Reading a nanobody interface on a DinB-like domain

Histidine is the residue to notice on this target. Several histidines sit close together on the helices of a DinB-like domain-containing protein from Chlorobiales, with nonpolar side chains beside them and acidic ones around the edge. A binder that settles here has to satisfy all three kinds of neighbor at once. The binder in this post is a nanobody, a single antibody domain that reaches its target mainly through three loops.

The target sequence: MAKNLEDLFGGTKKSNQKSFIDAYSKFFGKLGFLLDGVASSKLRWKPNPKQFSVREMICHFVEHEALAITNLNSMLCASSENPPKLVELDTIALSEKCEYNEQNELYALDSLKYIRKYMTEVLKGLSDAQFEKTGILANGKTITLKAFLEAHNEHTANHLREMELLVEDLKMRD
The starting nanobody: DVQLQESGGGLVQAGGSLRLSCAASGSIDRLYGMGWWRQAPGKEREFVARIWRNGGTLLADSVKGRFTISIDSAENTLALQMNRLKPEDTAVYYCFAERLFFYWGQGTQVTVSS

Predicted complex (target, then binder):
Amino acid sequence: MAKNLEDLFGGTKKSNQKSFIDAYSKFFGKLGFLLDGVASSKLRWKPNPKQFSVREMICHFVEHEALAITNLNSMLCASSENPPKLVELDTIALSEKCEYNEQNELYALDSLKYIRKYMTEVLKGLSDAQFEKTGILANGKTITLKAFLEAHNEHTANHLREMELLVEDLKMRD
Amino acid sequence: DVQLQESGGGLVQAGGSLRLSCAASGSIDRLYGMGWWRQAPGKEREFVARIWRNGGTLLADSVKGRFTISIDSAENTLALQMNRLKPEDTAVYYCFAERLFFYWGQGTQVTVSS
Repeated sequence: MAKNLEDLFGGTKKSNQKSFIDAYSKFFGKLGFLLDGVASSKLRWKPNPKQFSVREMICHFVEHEALAITNLNSMLCASSENPPKLVELDTIALSEKCEYNEQNELYALDSLKYIRKYMTEVLKGLSDAQFEKTGILANGKTITLKAFLEAHNEHTANHLREMELLVEDLKMRD
Repeated sequence: DVQLQESGGGLVQAGGSLRLSCAASGSIDRLYGMGWWRQAPGKEREFVARIWRNGGTLLADSVKGRFTISIDSAENTLALQMNRLKPEDTAVYYCFAERLFFYWGQGTQVTVSS
């Protein structure tokens, strides 16, 4: 059979391809690329009073990330017989009541960057069995740590696409 | 658990209109928002439109001015009014609802003939 690079260098075939960890680790770089060249003063601009600004969406990422690491760690630390109840927050109410458009986005971005770096190392160290640990959603259903991470990646990727559209609008209004 | 049921898809000639509906049920009391993505054959899914619980909206550039997203309070459903349809709007349209994660419907086919 045809050789691959692993065969040529005497390595064994790697059986653990975890594309969801790779996606998790690359999110902040994609966000940084979108924001490159956008003046800080423009991040608070809103197309209309009900539409979220880029700054508000950055704060939303931080909030969602903080929830994600809390839930991931609670699943990792729990016994298999006692899966933890996962935390969920009303993020619309938080954006409005916590005045996200007045927050310091530089600190929010730094928080997101280093949480993602920290958790990427944690995730890379997990065994296949640890990815099968579970938590309990608000509806009473269970979810594995792997499925939780995949759903979190989907959530942040979807919002990143929405942010890309908002940044395009923002740049055109200069 | 959030359950989503789409309706209103079909075949229409270019320049025509369709109205998609999405009924949400289950644990819907803290939805962050709802919206639509679509997937054409052989292409990646693409964002179409969303509405937040506070009423704010966002639409993709390709559909701005042609599509309108709204909540039908009488029917407790999400609606997507699609006007001036083009062949490139042909896709399966998926409703989503967002809480902690995104929840998806099964999709409804929209076909725009030239």

Numbering simply counts along each chain, so it won't match the standard antibody schemes. Everything below, shapes and verdicts alike, is a structure prediction model's opinion of the interface; none of it was measured in a lab.

In the starting model, the nanobody's third loop lies over target histidines H155 and H159, and its F101 rests against I143, F148 and A151. The second loop works the edge, where R50 pairs with the target's E162 and R53 with D90. Each mutant below is built on the parent sequence, meaning the best design so far, and compared with it.

The first mutant carries Y32→P, in the first loop. The tyrosine lies against H60, T91 and I92 of the target. Should Y32→P be made, recognition of the target is predicted to improve, so P32 joins the parent sequence. The proline keeps only the contact with I92. Nearby, N54 now rests on K50 of the target, and the backbone of T57 forms a hydrogen bond with Q51. Proline is rigid, and a stiffer loop may be worth more here than the tyrosine's wider contact, though the contacts alone don't prove it.

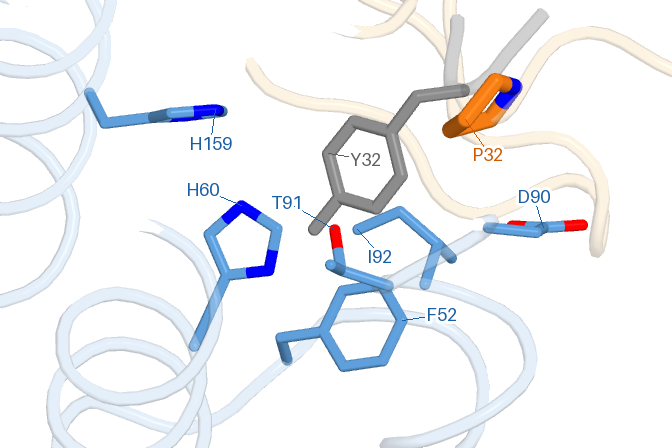
Close-up of Y32→P, with the old side chain in gray, the new one in orange and target residues including H60, T91 and I92 in blue. Throughout, dashed lines are the polar contacts of just the one model drawn; the discussion ignores those that don't recur across predictions.

The next substitution is F101→Y, in the third loop. F101 sits in a nonpolar patch of the target made by I143, F148 and A151. The F101→Y variant looks like a worse binder than the parent sequence in the model's view, and F101 stays. The tyrosine holds on to A151 alone, while D1, at the start of the nanobody, picks up a hydrogen bond to N139. Tyrosine is phenylalanine plus a hydroxyl group, and that polar addition is probably unwelcome among such greasy neighbors.

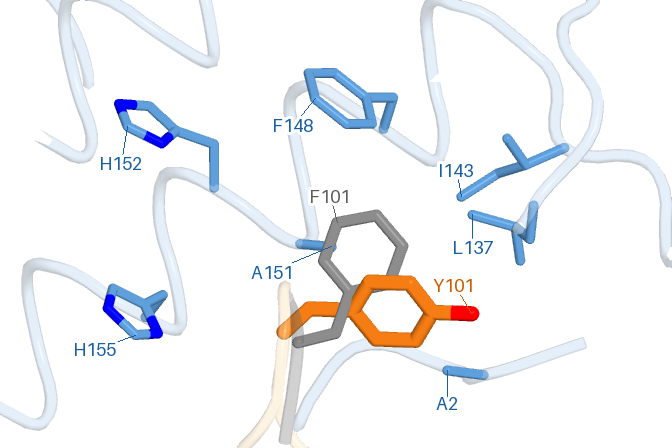
Close-up of F101→Y beside target residues I143, F148 and A151.

Two neighbors change together in the next mutant: F101→L and F102→G. F101 has the nonpolar patch just described, and F102 lies against H155, N158 and H159 on the target's helices. It is F101→L with F102→G that is being evaluated, and the resulting binder is predicted to be a far looser binder of the target than the parent sequence. Both phenylalanines are kept. The model can't place either new residue with any confidence, so there are no new contacts to read. The pair gives up two aromatic rings at once, a likely cause of the loss, but how much each contributes can't be told.

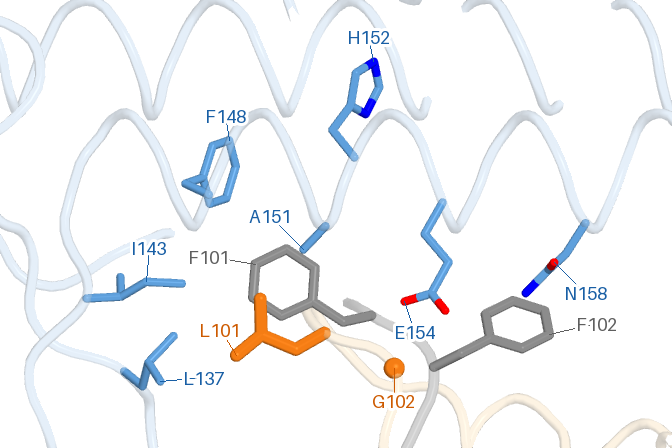
Close-up of F101→L and F102→G near target residues I143, F148, A151 and N158.

Back in the first loop, a mutant combines R30→S with P32→Y, which restores the original tyrosine. R30 has no lasting contact with the target, and P32 touches I92. Should R30→S and P32→Y be made, recognition of the target is expected to continue essentially unaltered, and the parent sequence stays as it is. S30 also finds no partner. Y32 now rests on D90 and T91, and its side chain hydrogen-bonds to the backbone of L89. Tyrosine alone looked weaker than proline here, so the serine may be making up the difference, but this pair can't settle that.

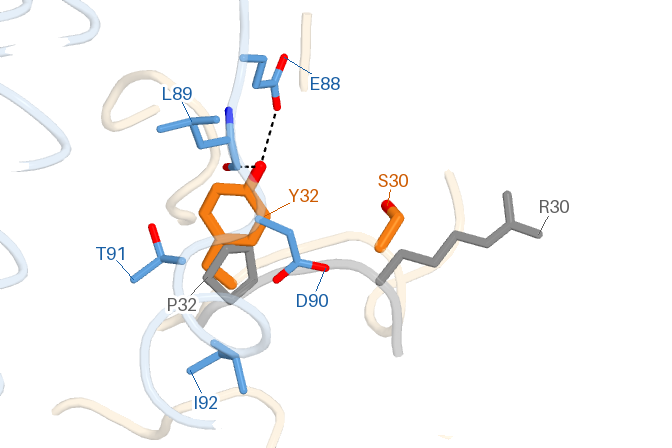
Close-up of R30→S and P32→Y, with target residues L89, D90, T91 and I92 among those drawn.

The following mutant brings D29→S in the first loop and L100→F in the third. D29 has no steady contact with the target. L100 rests on E88, and its backbone hydrogen-bonds to H155. The D29→S, L100→F variant looks like a better binder than the parent sequence, as far as the model can tell, and both substitutions are carried forward. S29 still touches nothing. F100 keeps the backbone bond and reaches much further than leucine did, covering H64, L67, E88 and F148, while the neighboring R99 loses its salt bridge with E88. The larger aromatic ring probably suits this mixed histidine and nonpolar surface, although the two changes came together.

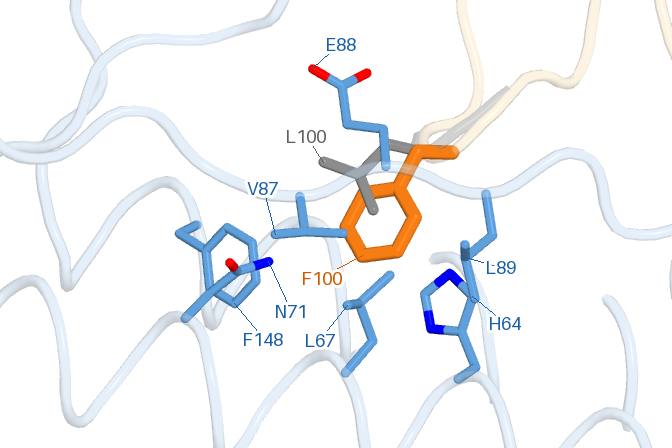
Close-up of L100→F beside target residues H64, L67, E88 and F148.

In the second loop, G56→R and T57→V are made together. G56 only grazes K50 and Q51 of the target, and T57 uses its backbone to hydrogen-bond to Q51. It is G56→R with T57→V that is being evaluated, and the resulting binder is, by prediction, a far looser binder of the target than the parent sequence. G56 and T57 remain. Neither new side chain gets a position the model trusts. Glycine has no side chain, so a long arginine may simply be too much bulk for a spot this close to the target, but the valine could share the blame.

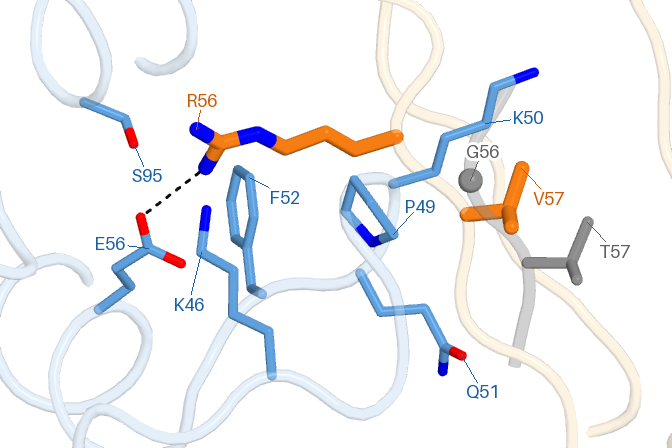
Close-up of G56→R and T57→V near target residues K50, Q51 and F52.

F100→V tests the new phenylalanine on its own. F100 covers H64, L67, E88 and F148, with its backbone bonded to H155. Should F100→V be made, recognition of the target is predicted to deteriorate, and F100 stays. The valine reaches only E88, and the backbone bond to H155 is gone as well. Valine is nonpolar too, so the shortfall is more likely one of size and aromatic surface than of polarity.

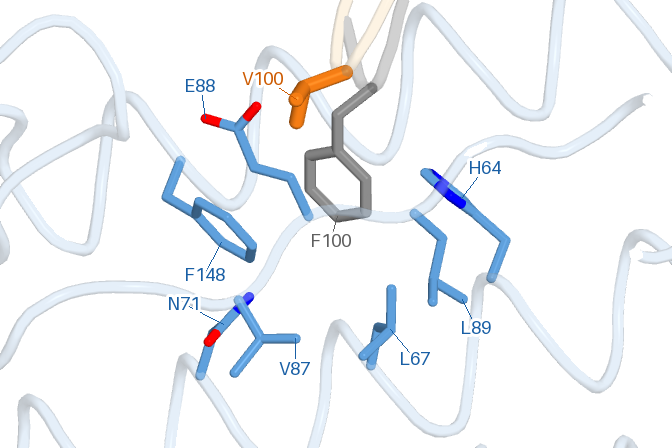
Close-up of F100→V, with target residues H64, L67, E88 and F148 among those drawn.

Another mutant pairs G56→V with F101→V. G56 still grazes K50 and Q51, while F101 now touches L137 of the target as well as I143, F148 and A151. The G56→V, F101→V variant looks like a much worse binder than the parent sequence in the prediction, and neither valine is kept. The model offers no dependable position for either one. Shrinking F101 probably leaves its nonpolar patch poorly filled, but G56 changes too, so the loss can't be assigned.

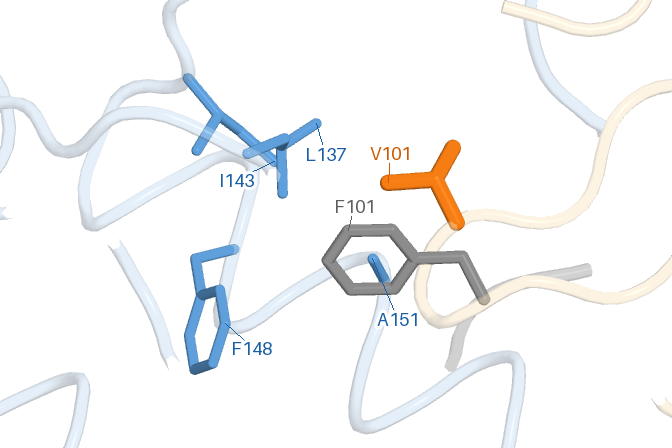
Close-up of F101→V beside target residues L137, I143, F148 and A151.

The same two positions change again, this time with larger side chains: G56→L and F101→W. The starting contacts are as before, a light touch on K50 and Q51 from G56 and a snug nonpolar setting for F101. It is G56→L with F101→W that is being evaluated, and the resulting binder is predicted to be a far looser binder of the target than the parent sequence. The glycine and phenylalanine are retained. Once more the new residues can't be placed reliably. Tryptophan is aromatic but bigger than phenylalanine, so it may not fit the space, with the leucine at 56 as a second suspect.

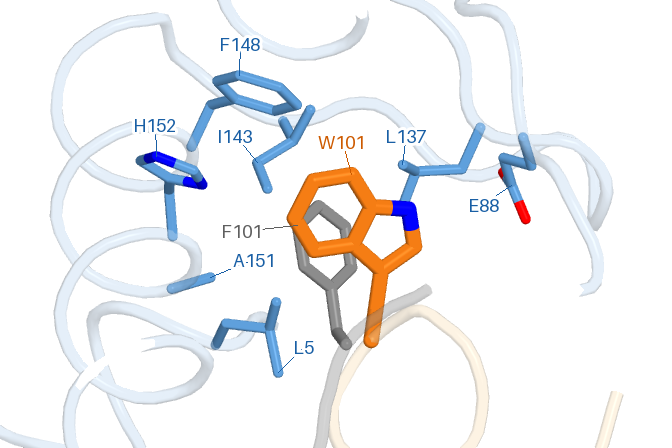
Close-up of F101→W near target residues L137, I143, F148, A151 and H152.

F102→E is a single substitution in the third loop. F102 lies against H155, N158 and H159 of the target. Should F102→E be made, recognition of the target is expected to deteriorate badly, so F102 stays. The glutamate does form a hydrogen bond to H155 and rests on it, but it loses N158 and H159. F101 moves as well, trading L137 and I143 for H64 and H152. One new polar contact apparently doesn't repay the loss of a broad aromatic side chain.

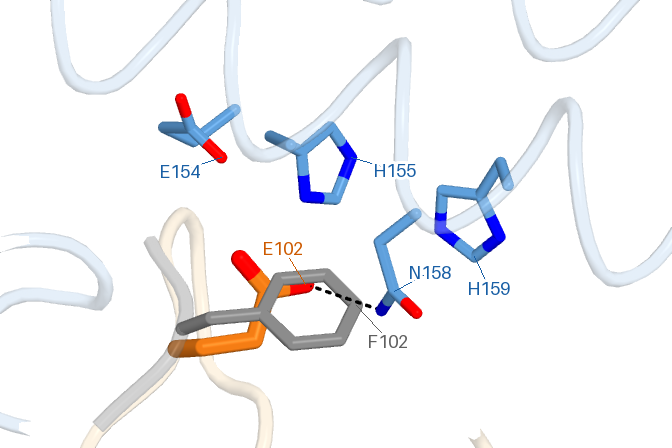
Close-up of F102→E beside target residues E154, H155, N158 and H159.

The next mutant has F100→K and F102→Y. F100 covers H64, L67, E88 and F148, and F102 covers H155, N158 and H159. The F100→K, F102→Y variant looks like a far worse binder than the parent sequence, according to the model, and both phenylalanines are kept. No trustworthy position emerges for the lysine or the tyrosine. Lysine could in principle pair with acidic E88, but it puts a charge where a ring met nonpolar L67 and F148, which is a plausible cost. The tyrosine's share is unknown.

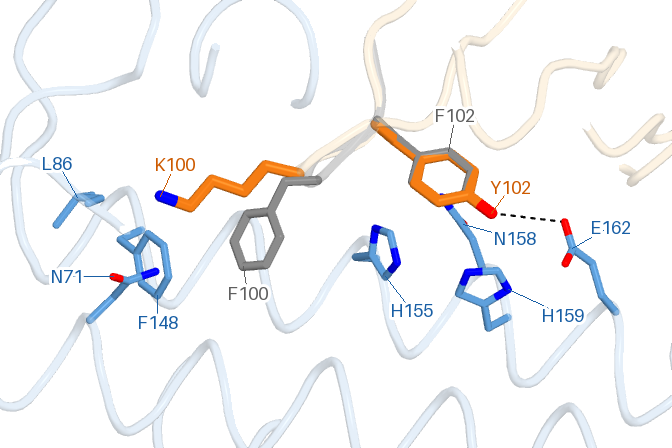
Close-up of F100→K and F102→Y, with target residues F148, H155, N158 and H159 among those drawn.

E98→W changes the acidic residue at the start of this cluster. E98 rests on H155 and hydrogen-bonds to H159, both on the target. It is E98→W that is being evaluated, and the resulting binder is predicted to be a far looser binder of the target than the parent sequence. E98 is kept. The model has no settled place for the tryptophan. It is much bulkier than glutamate and carries no negative charge to offer the histidines, and either difference could matter.

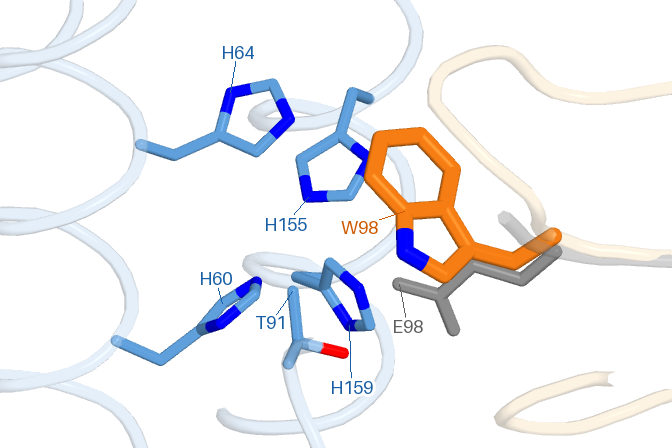
Close-up of E98→W, laid onto the earlier design's pose, near target residues H64, H155 and H159.

A further mutant joins R50→Y in the second loop with F100→M in the third. R50 forms a salt bridge with E162 of the target, and F100 makes its usual broad contact with H64, L67, E88 and F148. Should R50→Y and F100→M be made, recognition of the target is predicted to deteriorate sharply, and both original residues stay. Y50 hardly reaches E162. M100 rests on E88 and F148, with its backbone now bonded to H64. R99 regains a salt bridge with E88, but F101 loses L137. Tyrosine can't replace arginine's positive charge opposite E162, which likely hurts, though the methionine may hurt too.

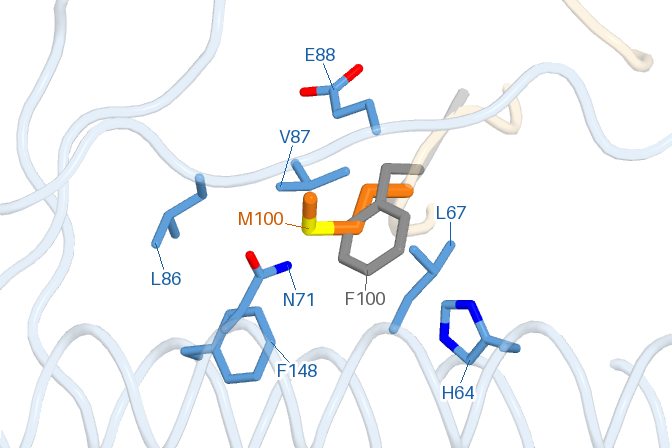
Close-up of F100→M beside target residues H64, L67, E88 and F148.

R30→S returns, now with M34→T, also in the first loop. Neither R30 nor M34 has a steady contact with the target. The R30→S, M34→T variant looks like a better binder than the parent sequence in the model's estimate, and both substitutions are carried forward. S30 and T34 touch nothing on the target either, and F101 even loses its contact with I143. The contacts don't explain this gain, and the two changes can't be separated.

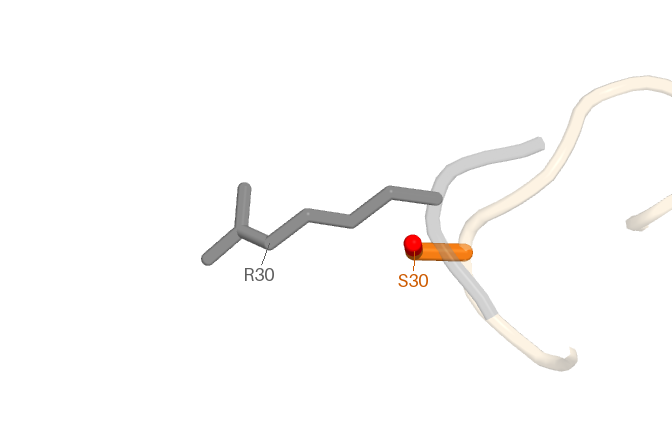
Close-up of R30→S, where no target residue is close enough to be drawn.

W52→L and F102→Q come together in the next mutant. W52, in the second loop, lies on Q51 and F52 of the target, and F102 is on H155, N158 and H159. It is W52→L with F102→Q that is being evaluated, and the resulting binder is, in the model's view, a far looser binder of the target than the parent sequence. W52 and F102 remain. L52 keeps only F52, while Q102 rests on H155 and hydrogen-bonds to N158. P32 gains D90 and F101 gains E88, but the framework residues Q39 and R45 lose their hold on F9, and R45 also loses L5. Both substitutions remove an aromatic ring, a likely shared weakness.

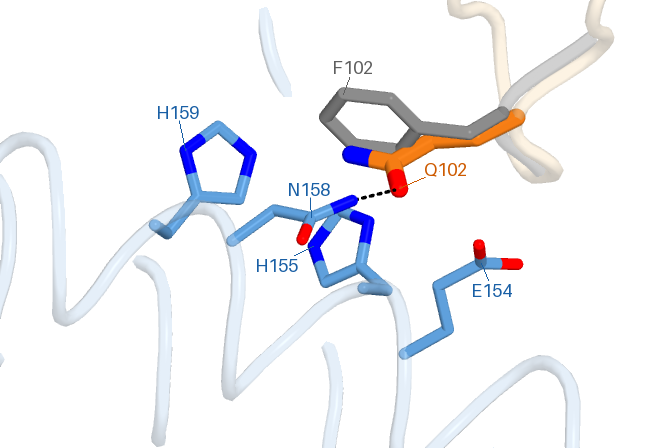
Close-up of F102→Q near target residues E154, H155, N158 and H159.

One more mutant takes two positions back to their original residues: P32→Y and F100→L. P32 touches I92 of the target, and F100 covers H64, L67, E88 and F148. Should P32→Y and F100→L be made, recognition of the target is predicted to deteriorate, and P32 and F100 stay. Y32 only skims T91 and I92, and L100 is left with E88. E98 gains a hydrogen bond to H155, R99 a salt bridge with E88 and F101 a contact with I143, but R53 loses its salt bridge with E96 and E98 loses I92. The smaller, non-aromatic leucine probably accounts for some of the decline, as valine did at the same position.

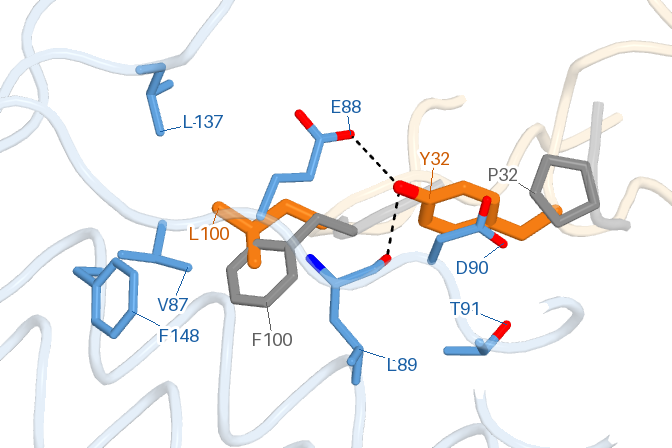
Close-up of P32→Y and F100→L, with target residues E88, T91 and F148 among those drawn.

The best design overall is therefore the parent sequence that came out of R30→S and M34→T. It differs from the start by D29→S, R30→S, Y32→P, M34→T and L100→F, and it is predicted to be a far better binder than the starting nanobody, with moderate confidence in its interface.

The final nanobody: DVQLQESGGGLVQAGGSLRLSCAASGSISSLPGTGWWRQAPGKEREFVARIWRNGGTLLADSVKGRFTISIDSAENTLALQMNRLKPEDTAVYYCFAERFFFYWGQGTQVTVSS

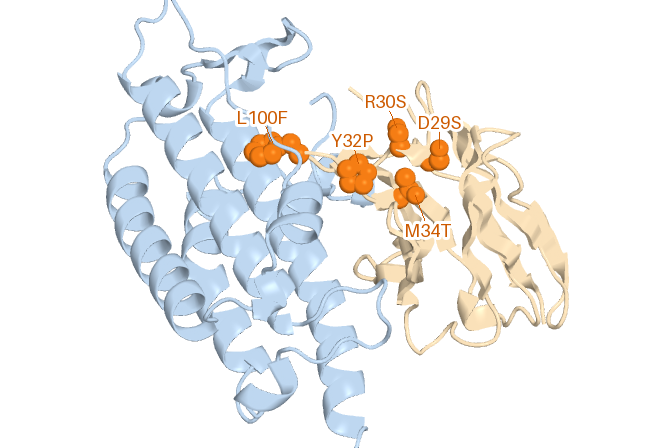
The whole final complex, with the target in pale blue, the nanobody in pale orange and the side chains that differ from the start as orange spheres.

What does this target want from a binder? The predictions favor three phenylalanines in a row in the third loop. F100 covers H64, L67, E88 and F148 of the target, and valine alone in its place looks worse. F101 fills the nonpolar patch around L137, F148 and A151, where even an added hydroxyl appears to cost affinity. F102 lies on H155, N158 and H159, and glutamate there looks very costly. Other replacements at these three positions also fared poorly, but always alongside a second change. Just before them, E98 is best left acidic, facing the histidines.

At the edge, the predictions favor positive charge opposite the target's acids: R50 with E162, R53 with D90 and E96, and K64 with D169. Only R50 was tested, and only in company. W52 seems best left aromatic, with the same caveat. G56 is best left bare, since every larger side chain tried there came with a steep predicted loss, though never by itself.

In the first loop, P32 looks better than tyrosine when tested alone, while the small polar residues at 29, 30 and 34 come with gains that their contacts don't explain. The main things to avoid are polar or undersized side chains where the phenylalanines sit, and extra bulk at G56.